# Reading a Greasy Groove: Nanobody Edits Against a DUF3795 Protein

The target is a DUF3795 domain-containing protein from an unclassified member of Candidatus Cloacimonadota. The binder is a nanobody, a single antibody domain that reaches its target mainly through three loops: CDR1, CDR2 and CDR3. All structures and outcomes here are computed, not measured, so whether any design really binds is unknown.

Target sequence: MAKLLSACGLDCPTCECYLATISNDPEQKADIAKRWSTNYHAEIKAEDINCEGCMSTGKRFSWTEQCPIRACVVAKGYENCSQCADFPCPTNQFLYDAVPAAKLNIEELRK

Starting nanobody: EVQLVESGGGLVQAGGSLRLSCVASGIKSHFFLMAWYRQPPGNERDWVATIFFPIPILADSVKGRFTVSRDNAKNTLYLQMNSLEPEDTATYYCWDVFWRIWGQGTLVTVSS

In silico complex, binder last:
């Protein structure tokens, strides 16, 4: 499966919400909704499990609207952090401490 | 005024457990883009765990022993620490990515 990068450099096909969206599998969506509701003490329904990528024009999981990395990329009119002269920055560095693969994906685009 | 307040630290014997809390006030945070760091005595601050919704991510040194979670209704980030070791002794801080602020820290001391 070809990579589809989020604003920060995560590969969306590695996300279970994205995969459940592409497969359109109601049991997978219900399972995700139950686990996320428990893990985050939230009311997430199976019909909320839709995401075609945080930078897509299609459906996005609603909580992506609140991501400060995505908000920055959208405000600057970029596709992702690779286009930012200030990369890497304090806003995305915390993620890269935890998920180096996301940083590598962005760095590859900057070559 | 936006504040982060950590609590739950204390003295515990090796093998014990503690649960740290970080309460955000002055903001309605829906998130998920918060982290735990720790500063051992005389050392630099090290990353411990991040909630990057929907993924809780742990440093290799604490995987299997610590978990991170968030209660969105209470605007609170948690760090559950099990099987504590003396090397876990540190002041633990929470960090909010959006506001770029640290809490005041809560001291965890693990005695052997």
């Amino acid at each position: 499966m070809a990579k589809l990068l989020s604003a920060c450099g995560l590969d969306c096909p590695t996300c279970e919400c994205y995969l459940a969206t592409i497969s359109n599998d109601p049991e997978q969506k219900a399972d995700i909704a139950k686990r996320w509701s428990t893990n985050y003490h939230a009311e997430i329904k199976a019909e909320d499990i839709n995401c075609e990528g945080c930078m897509s024009t299609g459906k996005r999981f609603s909580w992506t609207e609140q991501c400060p990395i995505r908000a920055c990329v959208v405000a600057k009119g970029y596709e992702n952090c690779s286009q930012c002269a200030d990369f890497p920055c304090p806003t995305n560095q915390f993620l890269y401490d935890a998920v180096p693969a996301a940083k590598l994906n962005i760095e590859e685009l900057r070559k | 005024e936006v504040q982060l307040v950590e609590s739950g630290g204390g003295l515990v014997q090796a093998g014990g457990s503690l649960r740290l809390s970080c309460v955000a006030s002055g903001i309605k945070s829906h998130f998920f883009l918060m982290a735990w760091y720790r500063q051992p005595p005389g050392n630099e601050r090290d990353w411990v765990a991040t909630i990057f919704f929907p993924i809780p991510i742990l440093a290799d040194s604490v995987k299997g022993r610590f978990t991170v979670s968030r209660d969105n209704a209470k605007n609170t980030l948690y760090l559950q620490m099990n099987s504590l070791e003396p090397e876990d002794t540190a002041t633990y801080y929470c960090w909010d990515v959006f506001w770029r602020i640290w809490g005041q820290g809560t001291l965890v001391t693990v005695s052997s």

The site is a chemical puzzle. Target residues Trp36, Tyr40, Phe61 and Trp63 offer aromatic surface, while Pro68, Phe94, Leu95 and Ala98 add a greasy stretch. Polar and charged groups, such as Glu16, Gln66 and Asp97, sit among them. A binder must cover the grease without stranding those polar groups. Each variant below changes the current lead, the best design so far. Try to answer each question before reading on.

## His30Gly with Val97Pro

His30 sits in CDR1 and Val97 in CDR3. The starting design has no confidently modelled placement on the target, so their old contacts cannot be described.

I'd be much obliged if you could tell me whether His30Gly with Val97Pro improves the affinity of this binder for the target.

Prediction: Yes, affinity improves, and both edits are carried forward. Pro97 now rests against target Pro68 and Phe94, while Gly30 only grazes Gln66. A likely reason is that proline suits this greasy patch, though the two edits are not separated.

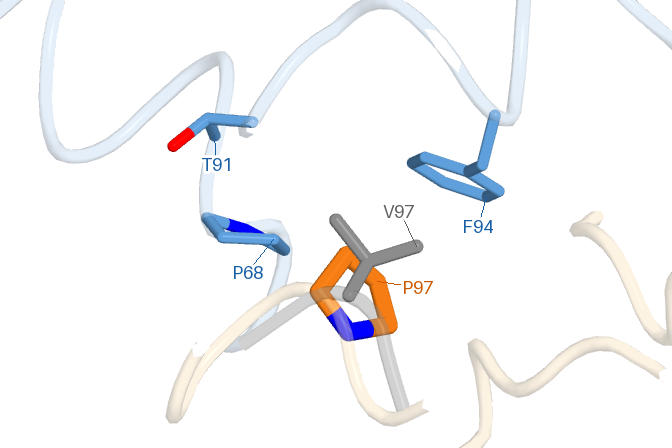
Val97Pro, with the old side chain in gray, the new one in orange and target residues Pro68, Thr91 and Phe94 in blue. Each close-up shows one of several predicted models, with close polar atoms joined by dashes; the description keeps to bonds found in a majority of the models.

## Phe98Gly with Arg100Lys

Both positions are in CDR3. Phe98 lies against target Pro68; Arg100 covers Pro90 and hydrogen-bonds to Thr91.

Does Phe98Gly with Arg100Lys cost us anything in binding to the target?

Prediction: No cost; binding holds at about the same level, and the current lead stays. Gly98 and Lys100 keep only faint contact with Pro68 and Thr91, and binder Phe52 loses Phe94. The contacts alone would suggest a loss, so they don't explain this result.

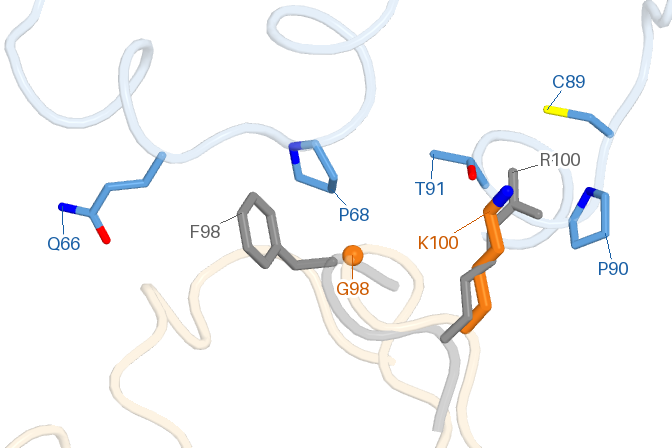
Phe98Gly and Arg100Lys, shown with target residues Gln66, Pro68, Cys89, Pro90 and Thr91.

## Ile55Phe with Arg100Met

Ile55, in CDR2, hydrogen-bonds to target Tyr40 through its backbone. Arg100 again covers Pro90 and bonds to Thr91.

Is the Ile55Phe, Arg100Met variant an improvement over the current lead for binding the target?

Prediction: No, it's roughly on par, and the lead is unchanged. Phe55 keeps the backbone bond, and Met100 keeps Pro90 but not Thr91. Since that bond doesn't depend on the side chain, position 55 plausibly tolerates the swap.

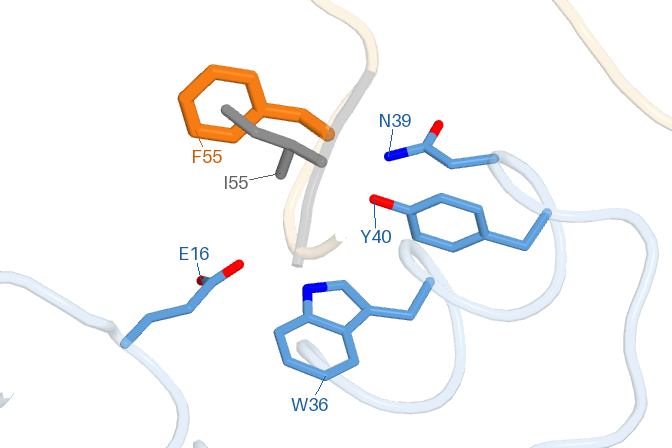
Ile55Phe, shown with target residues Glu16, Trp36, Asn39 and Tyr40.

## Pro54Ile with Ile57Met

Both residues are in CDR2. Pro54 lies against target Trp36, and its backbone hydrogen-bonds to Trp36 and Tyr40. Ile57 touches Ala98.

Predict the consequence of Pro54Ile with Ile57Met for target engagement.

Prediction: Probably much weaker engagement; neither edit is kept. The model no longer gives a confident placement, so there are no new contacts to read. Losing proline's rigidity in this loop may matter, but the pair leaves the cause open.

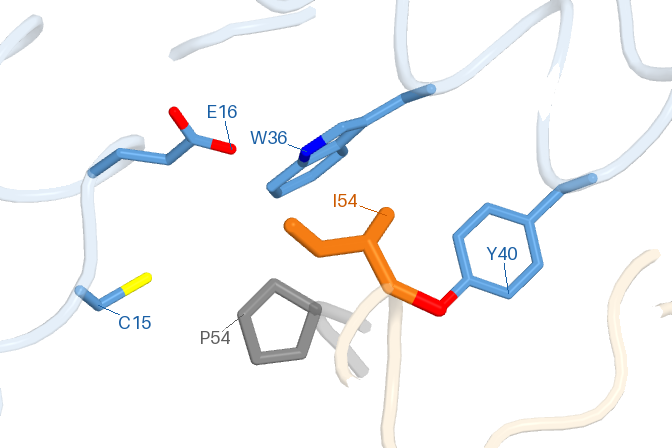
Pro54Ile, shown with target residues Cys15, Glu16, Trp36 and Tyr40.

## Phe32Pro with Pro97Trp

Phe32, in CDR1, packs against target Trp63 and Gln66. Pro97, in CDR3, covers Pro68 and Phe94.

May I ask you to tell me whether the Phe32Pro, Pro97Trp variant binds the target less or more avidly than the current lead?

Prediction: Far less avidly, so the lead stands. Again the complex has no dependable pose. One edit removes an aromatic ring and the other puts a much bulkier side chain where proline fitted; either could plausibly be at fault.

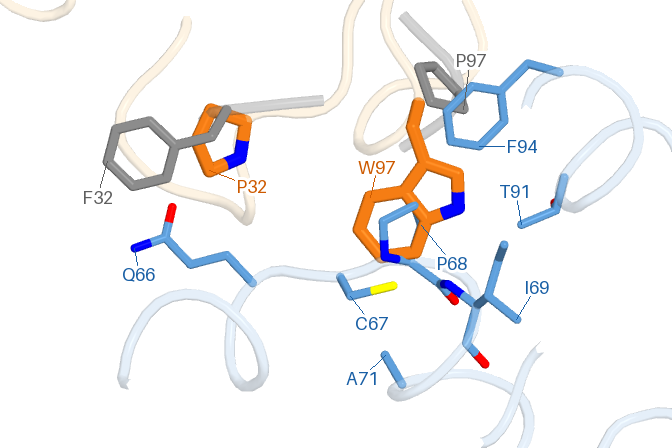
Phe32Pro and Pro97Trp, laid onto the earlier design's pose, with target residues Gln66, Cys67, Pro68, Ile69, Ala71, Thr91 and Phe94.

## Phe52Leu, Phe53Ser, Phe98Tyr and Arg100Ser

In CDR2, Phe52 covers target Leu10, Phe94 and Leu95, with a backbone hydrogen bond to Tyr40, while Phe53 nestles among Trp36, Phe61 and Trp63. In CDR3, Phe98 meets Pro68, and Arg100 meets Pro90 and Thr91.

Do these four edits impair binding of this binder to the target?

Prediction: Yes, binding is badly impaired, and none of the four is adopted. No confident placement survives. Small, polar Ser53 would be a poor substitute for a ring among aromatic residues, which is a plausible cause, but four edits together cannot assign blame.

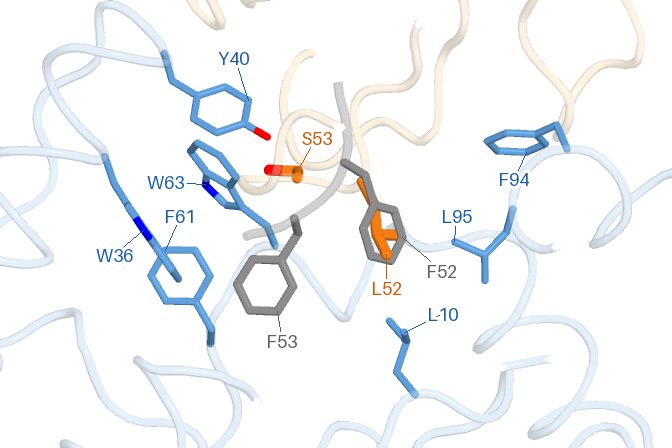
Phe52Leu and Phe53Ser, shown with target residues Leu10, Trp36, Tyr40, Phe61, Trp63, Phe94 and Leu95.

## Ile51Val with Arg100Thr

Ile51, in CDR2, lies against target Tyr40. Arg100 holds its usual place by Pro90 and Thr91.

I'd be grateful to know whether Ile51Val with Arg100Thr improves the affinity of this binder for the target.

Prediction: No, affinity is about steady, and the lead doesn't change. Val51 still covers Tyr40, as one might expect of a slightly smaller greasy side chain. Thr100 makes only slight contact with Thr91, and binder Phe32 loses Trp63 and Gln66.

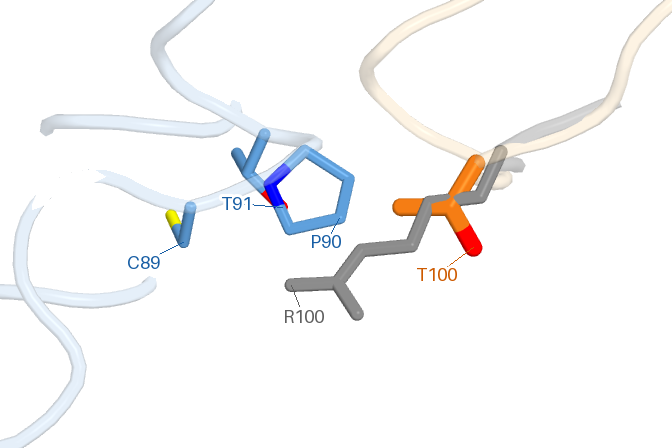
Arg100Thr, shown with target residues Cys89, Pro90 and Thr91.

## Pro54Trp with Arg100Trp

Pro54 covers target Trp36 and makes backbone hydrogen bonds to Trp36 and Tyr40. Arg100 touches Pro90 and Thr91.

Does Pro54Trp with Arg100Trp cost us anything in binding to the target?

Prediction: Yes, a great deal of binding is lost, and the lead is kept. The pose is no longer trustworthy. Two large side chains arrive at once, so crowding is a reasonable suspicion, though not one that the model shows.

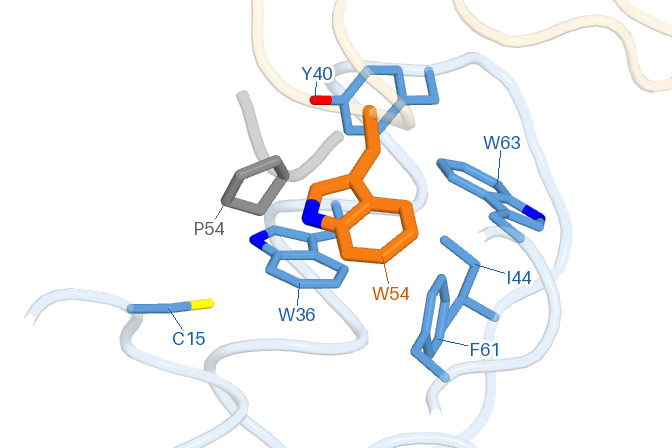
Pro54Trp, laid onto the earlier design's pose, with target residues Cys15, Trp36, Tyr40, Ile44, Phe61 and Trp63.

## Phe52Leu, Phe53Trp, Pro97Ser and Phe98Val

Phe52 covers target Leu10, Phe94 and Leu95 and bonds to Tyr40 through its backbone. Phe53 sits among Trp36, Phe61 and Trp63; Pro97 touches Pro68 and Phe94; Phe98 touches Pro68.

Is this four-edit variant an improvement over the current lead for binding the target?

Prediction: No, it's a step backward, and the lead remains. There is no confident pose to inspect. Three of the edits shrink side chains facing greasy surface, which may weaken coverage, but no single edit can be blamed.

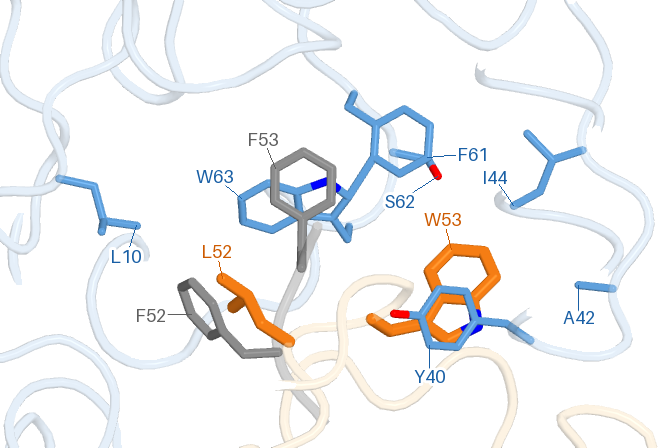
Phe52Leu and Phe53Trp, shown with target residues Leu10, Tyr40, Ala42, Ile44, Phe61, Ser62 and Trp63.

## Phe52Trp with Arg100Thr

Phe52 has the same contacts as before: target Leu10, Phe94, Leu95 and the backbone bond to Tyr40. Arg100 meets Pro90 and Thr91.

Predict the consequence of Phe52Trp with Arg100Thr for target engagement.

Prediction: Probably weaker engagement, with neither edit retained. The pose is uncertain. Arg100Thr held steady beside Ile51Val, so suspicion falls on Trp52, whose extra bulk may not fit, but the edit isn't tested alone.

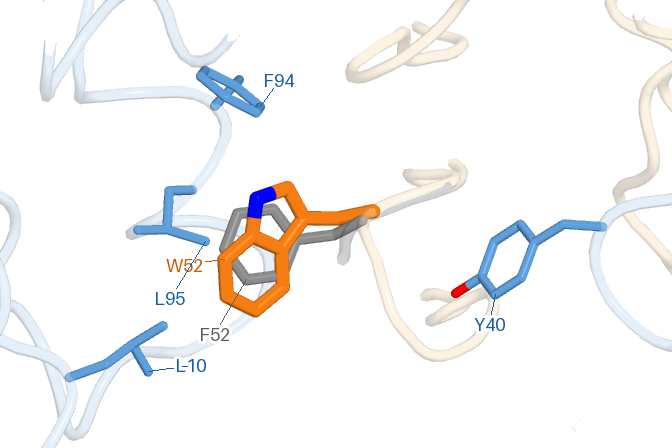
Phe52Trp, shown with target residues Leu10, Tyr40, Phe94 and Leu95.

## Ile57Leu with Arg100Tyr

Ile57, in CDR2, touches target Ala98. Arg100 covers Pro90 and bonds to Thr91.

May I ask whether the Ile57Leu, Arg100Tyr variant binds the target less or more avidly than the current lead?

Prediction: About equally avidly, so the lead holds. Leu57 keeps Ala98 and adds Val99, and Tyr100 keeps Pro90 without the Thr91 bond. Leucine and isoleucine are similar in size and greasiness, which likely explains the easy exchange at 57.

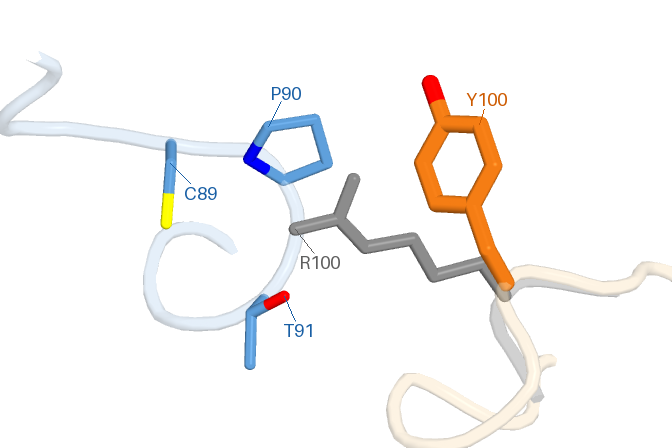
Arg100Tyr, shown with target residues Cys89, Pro90 and Thr91.

## Phe32His with Phe98Trp

Phe32 in CDR1 packs against target Trp63 and Gln66. Phe98 in CDR3 reaches only Pro68.

Does Phe32His with Phe98Trp impair binding of this binder to the target?

Prediction: No, it improves binding by a large margin, and this variant becomes the current lead. Trp98 covers Gln66, Cys67, Pro68 and Ala71, while His32 has no steady contact. Binder Phe31 also gains Tyr40 and Trp63. Tryptophan's larger aromatic surface is the likely help, though His32 arrives with it.

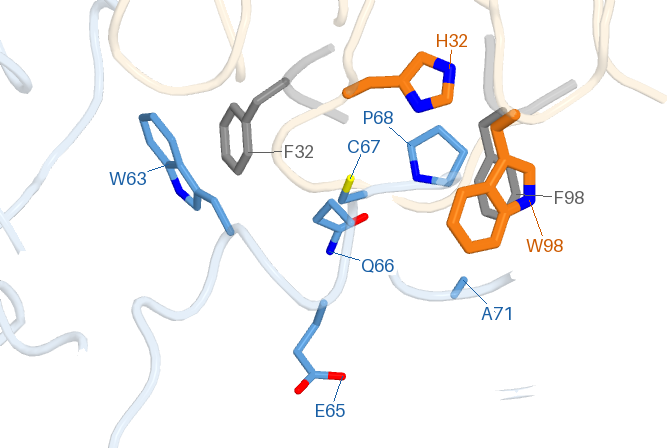
Phe32His and Phe98Trp, shown with target residues Trp63, Glu65, Gln66, Cys67, Pro68 and Ala71.

## Met34Gly, Phe52His, Ile55Leu and Pro56Leu

Met34, in CDR1, has no steady contact. In CDR2, Phe52 covers target Leu10, Phe94 and Leu95, Ile55 has its backbone bond to Tyr40, and Pro56 just brushes Tyr40.

I'd be much obliged to learn whether these four edits improve the affinity of this binder for the target.

Prediction: Yes, affinity improves, and all four are carried forward. His52 keeps Phe94 and Leu95, Leu55 takes up Leu10, and Leu56 covers Tyr40. Gly34 grazes Phe94. Better-shared greasy contact is a plausible reason, but the credit can't be divided.

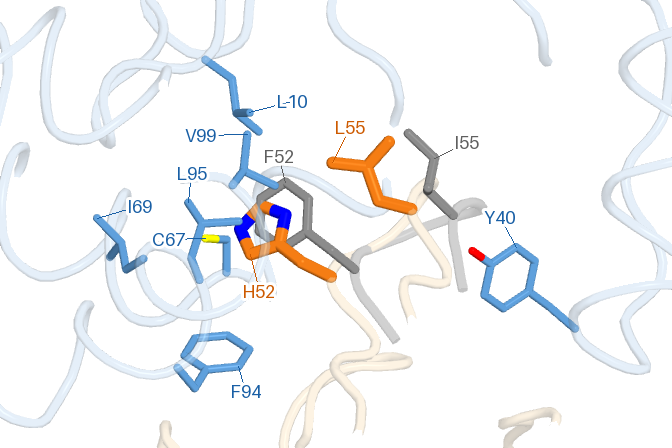
Phe52His and Ile55Leu, shown with target residues Leu10, Tyr40, Cys67, Ile69, Phe94, Leu95 and Val99.

## Gly34Glu with Pro97Tyr

Gly34 grazes target Phe94. Pro97 covers Pro68 and Phe94.

Does Gly34Glu with Pro97Tyr cost us anything in binding to the target?

Prediction: Yes, some binding is lost, and the lead stays put. Yet Glu34 lies against Phe94, and Tyr97 spans Pro68, Ile69, Thr91 and Phe94. More contact is not better here; a charged side chain against a greasy ring is one possible reason.

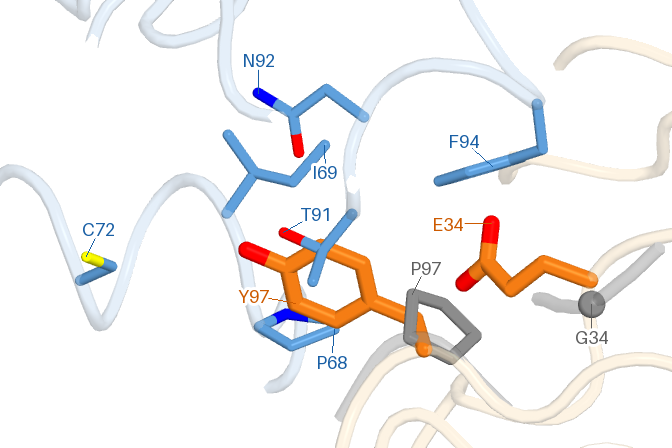
Gly34Glu and Pro97Tyr, shown with target residues Pro68, Ile69, Cys72, Thr91, Asn92 and Phe94.

## Leu33Ala with Pro54Gly

Leu33, in CDR1, covers target Cys67, Pro68 and Phe94. Pro54 covers Trp36, with a backbone bond to Tyr40.

Is the Leu33Ala, Pro54Gly variant an improvement over the current lead for binding the target?

Prediction: Yes, an improvement, and it becomes the current lead. Ala33 keeps only Phe94, and Gly54 barely meets Glu16 and Trp36. Binder Phe53 gains Thr64 and a backbone bond to Tyr40. Smaller side chains may let neighbours settle better, but the pair is not separated.

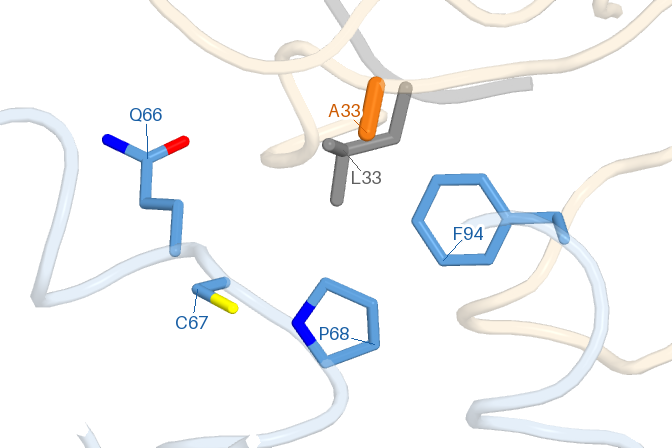
Leu33Ala, shown with target residues Gln66, Cys67, Pro68 and Phe94.

## Phe53Leu with Gly54Tyr

Phe53 packs among target Trp36, Phe61, Trp63, Thr64 and Cys67, with a backbone bond to Tyr40. Gly54 barely meets Glu16 and Trp36.

Predict the consequence of Phe53Leu with Gly54Tyr for target engagement.

Prediction: Probably weaker engagement, so the lead is not replaced. Leu53 keeps Trp63, Thr64 and Cys67 but gives up Trp36, Phe61 and the backbone bond. Tyr54 gains Cys15, Trp36, Tyr40 and Trp63, with its own backbone bond to Tyr40. Losing the ring at 53 may outweigh those gains.

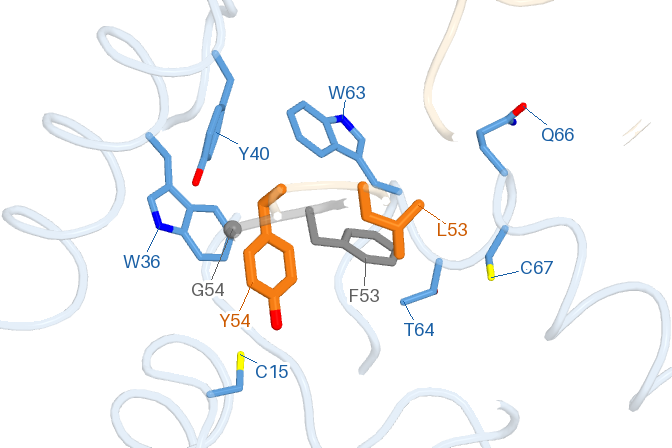
Phe53Leu and Gly54Tyr, shown with target residues Cys15, Trp36, Tyr40, Trp63, Thr64, Gln66 and Cys67.

## The best design

The overall best is the variant that added Leu33Ala and Pro54Gly to the earlier gains. It is predicted to be far better than the starting design, with a confidently modelled interface.

Final nanobody: EVQLVESGGGLVQAGGSLRLSCVASGIKSGFHAGAWYRQPPGNERDWVATIHFGLLILADSVKGRFTVSRDNAKNTLYLQMNSLEPEDTATYYCWDPWWRIWGQGTLVTVSS

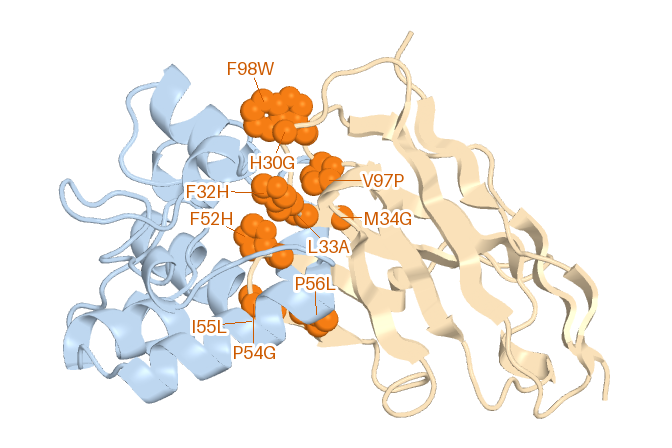
The whole final complex, with the target in pale blue, the binder in pale orange and the side chains that differ from the start as orange spheres.

## What this target wants from a binder

The predictions favor a binder that meets two greasy regions with well-sized side chains. In CDR2, keep Phe53 among target Trp36, Phe61 and Trp63: serine, tryptophan and leucine there all appear in losing variants, though never alone. At 52, histidine belongs to a winning group, while leucine and tryptophan appear only in losing ones. Small greasy residues suit 51, 55 and 57, although Met57 shares a large loss with Ile54. At 54, glycine travels with a gain, whereas isoleucine, tryptophan and tyrosine travel with losses, so bulk there looks risky.

In CDR3, the predictions favor proline at 97, against target Pro68 and Phe94, and tryptophan at 98, spread over Gln66 to Ala71. Serine, tyrosine and tryptophan at 97 all accompany losses. Position 100 is forgiving: lysine, methionine, threonine and tyrosine each appear in a variant that holds steady, so its bond to Thr91 seems dispensable. In CDR1, small residues at 33 and 34 fit beside Phe94, and a charge at 34 is best avoided. Most of these edits were tried in company, so treat each lesson as a lead to test alone.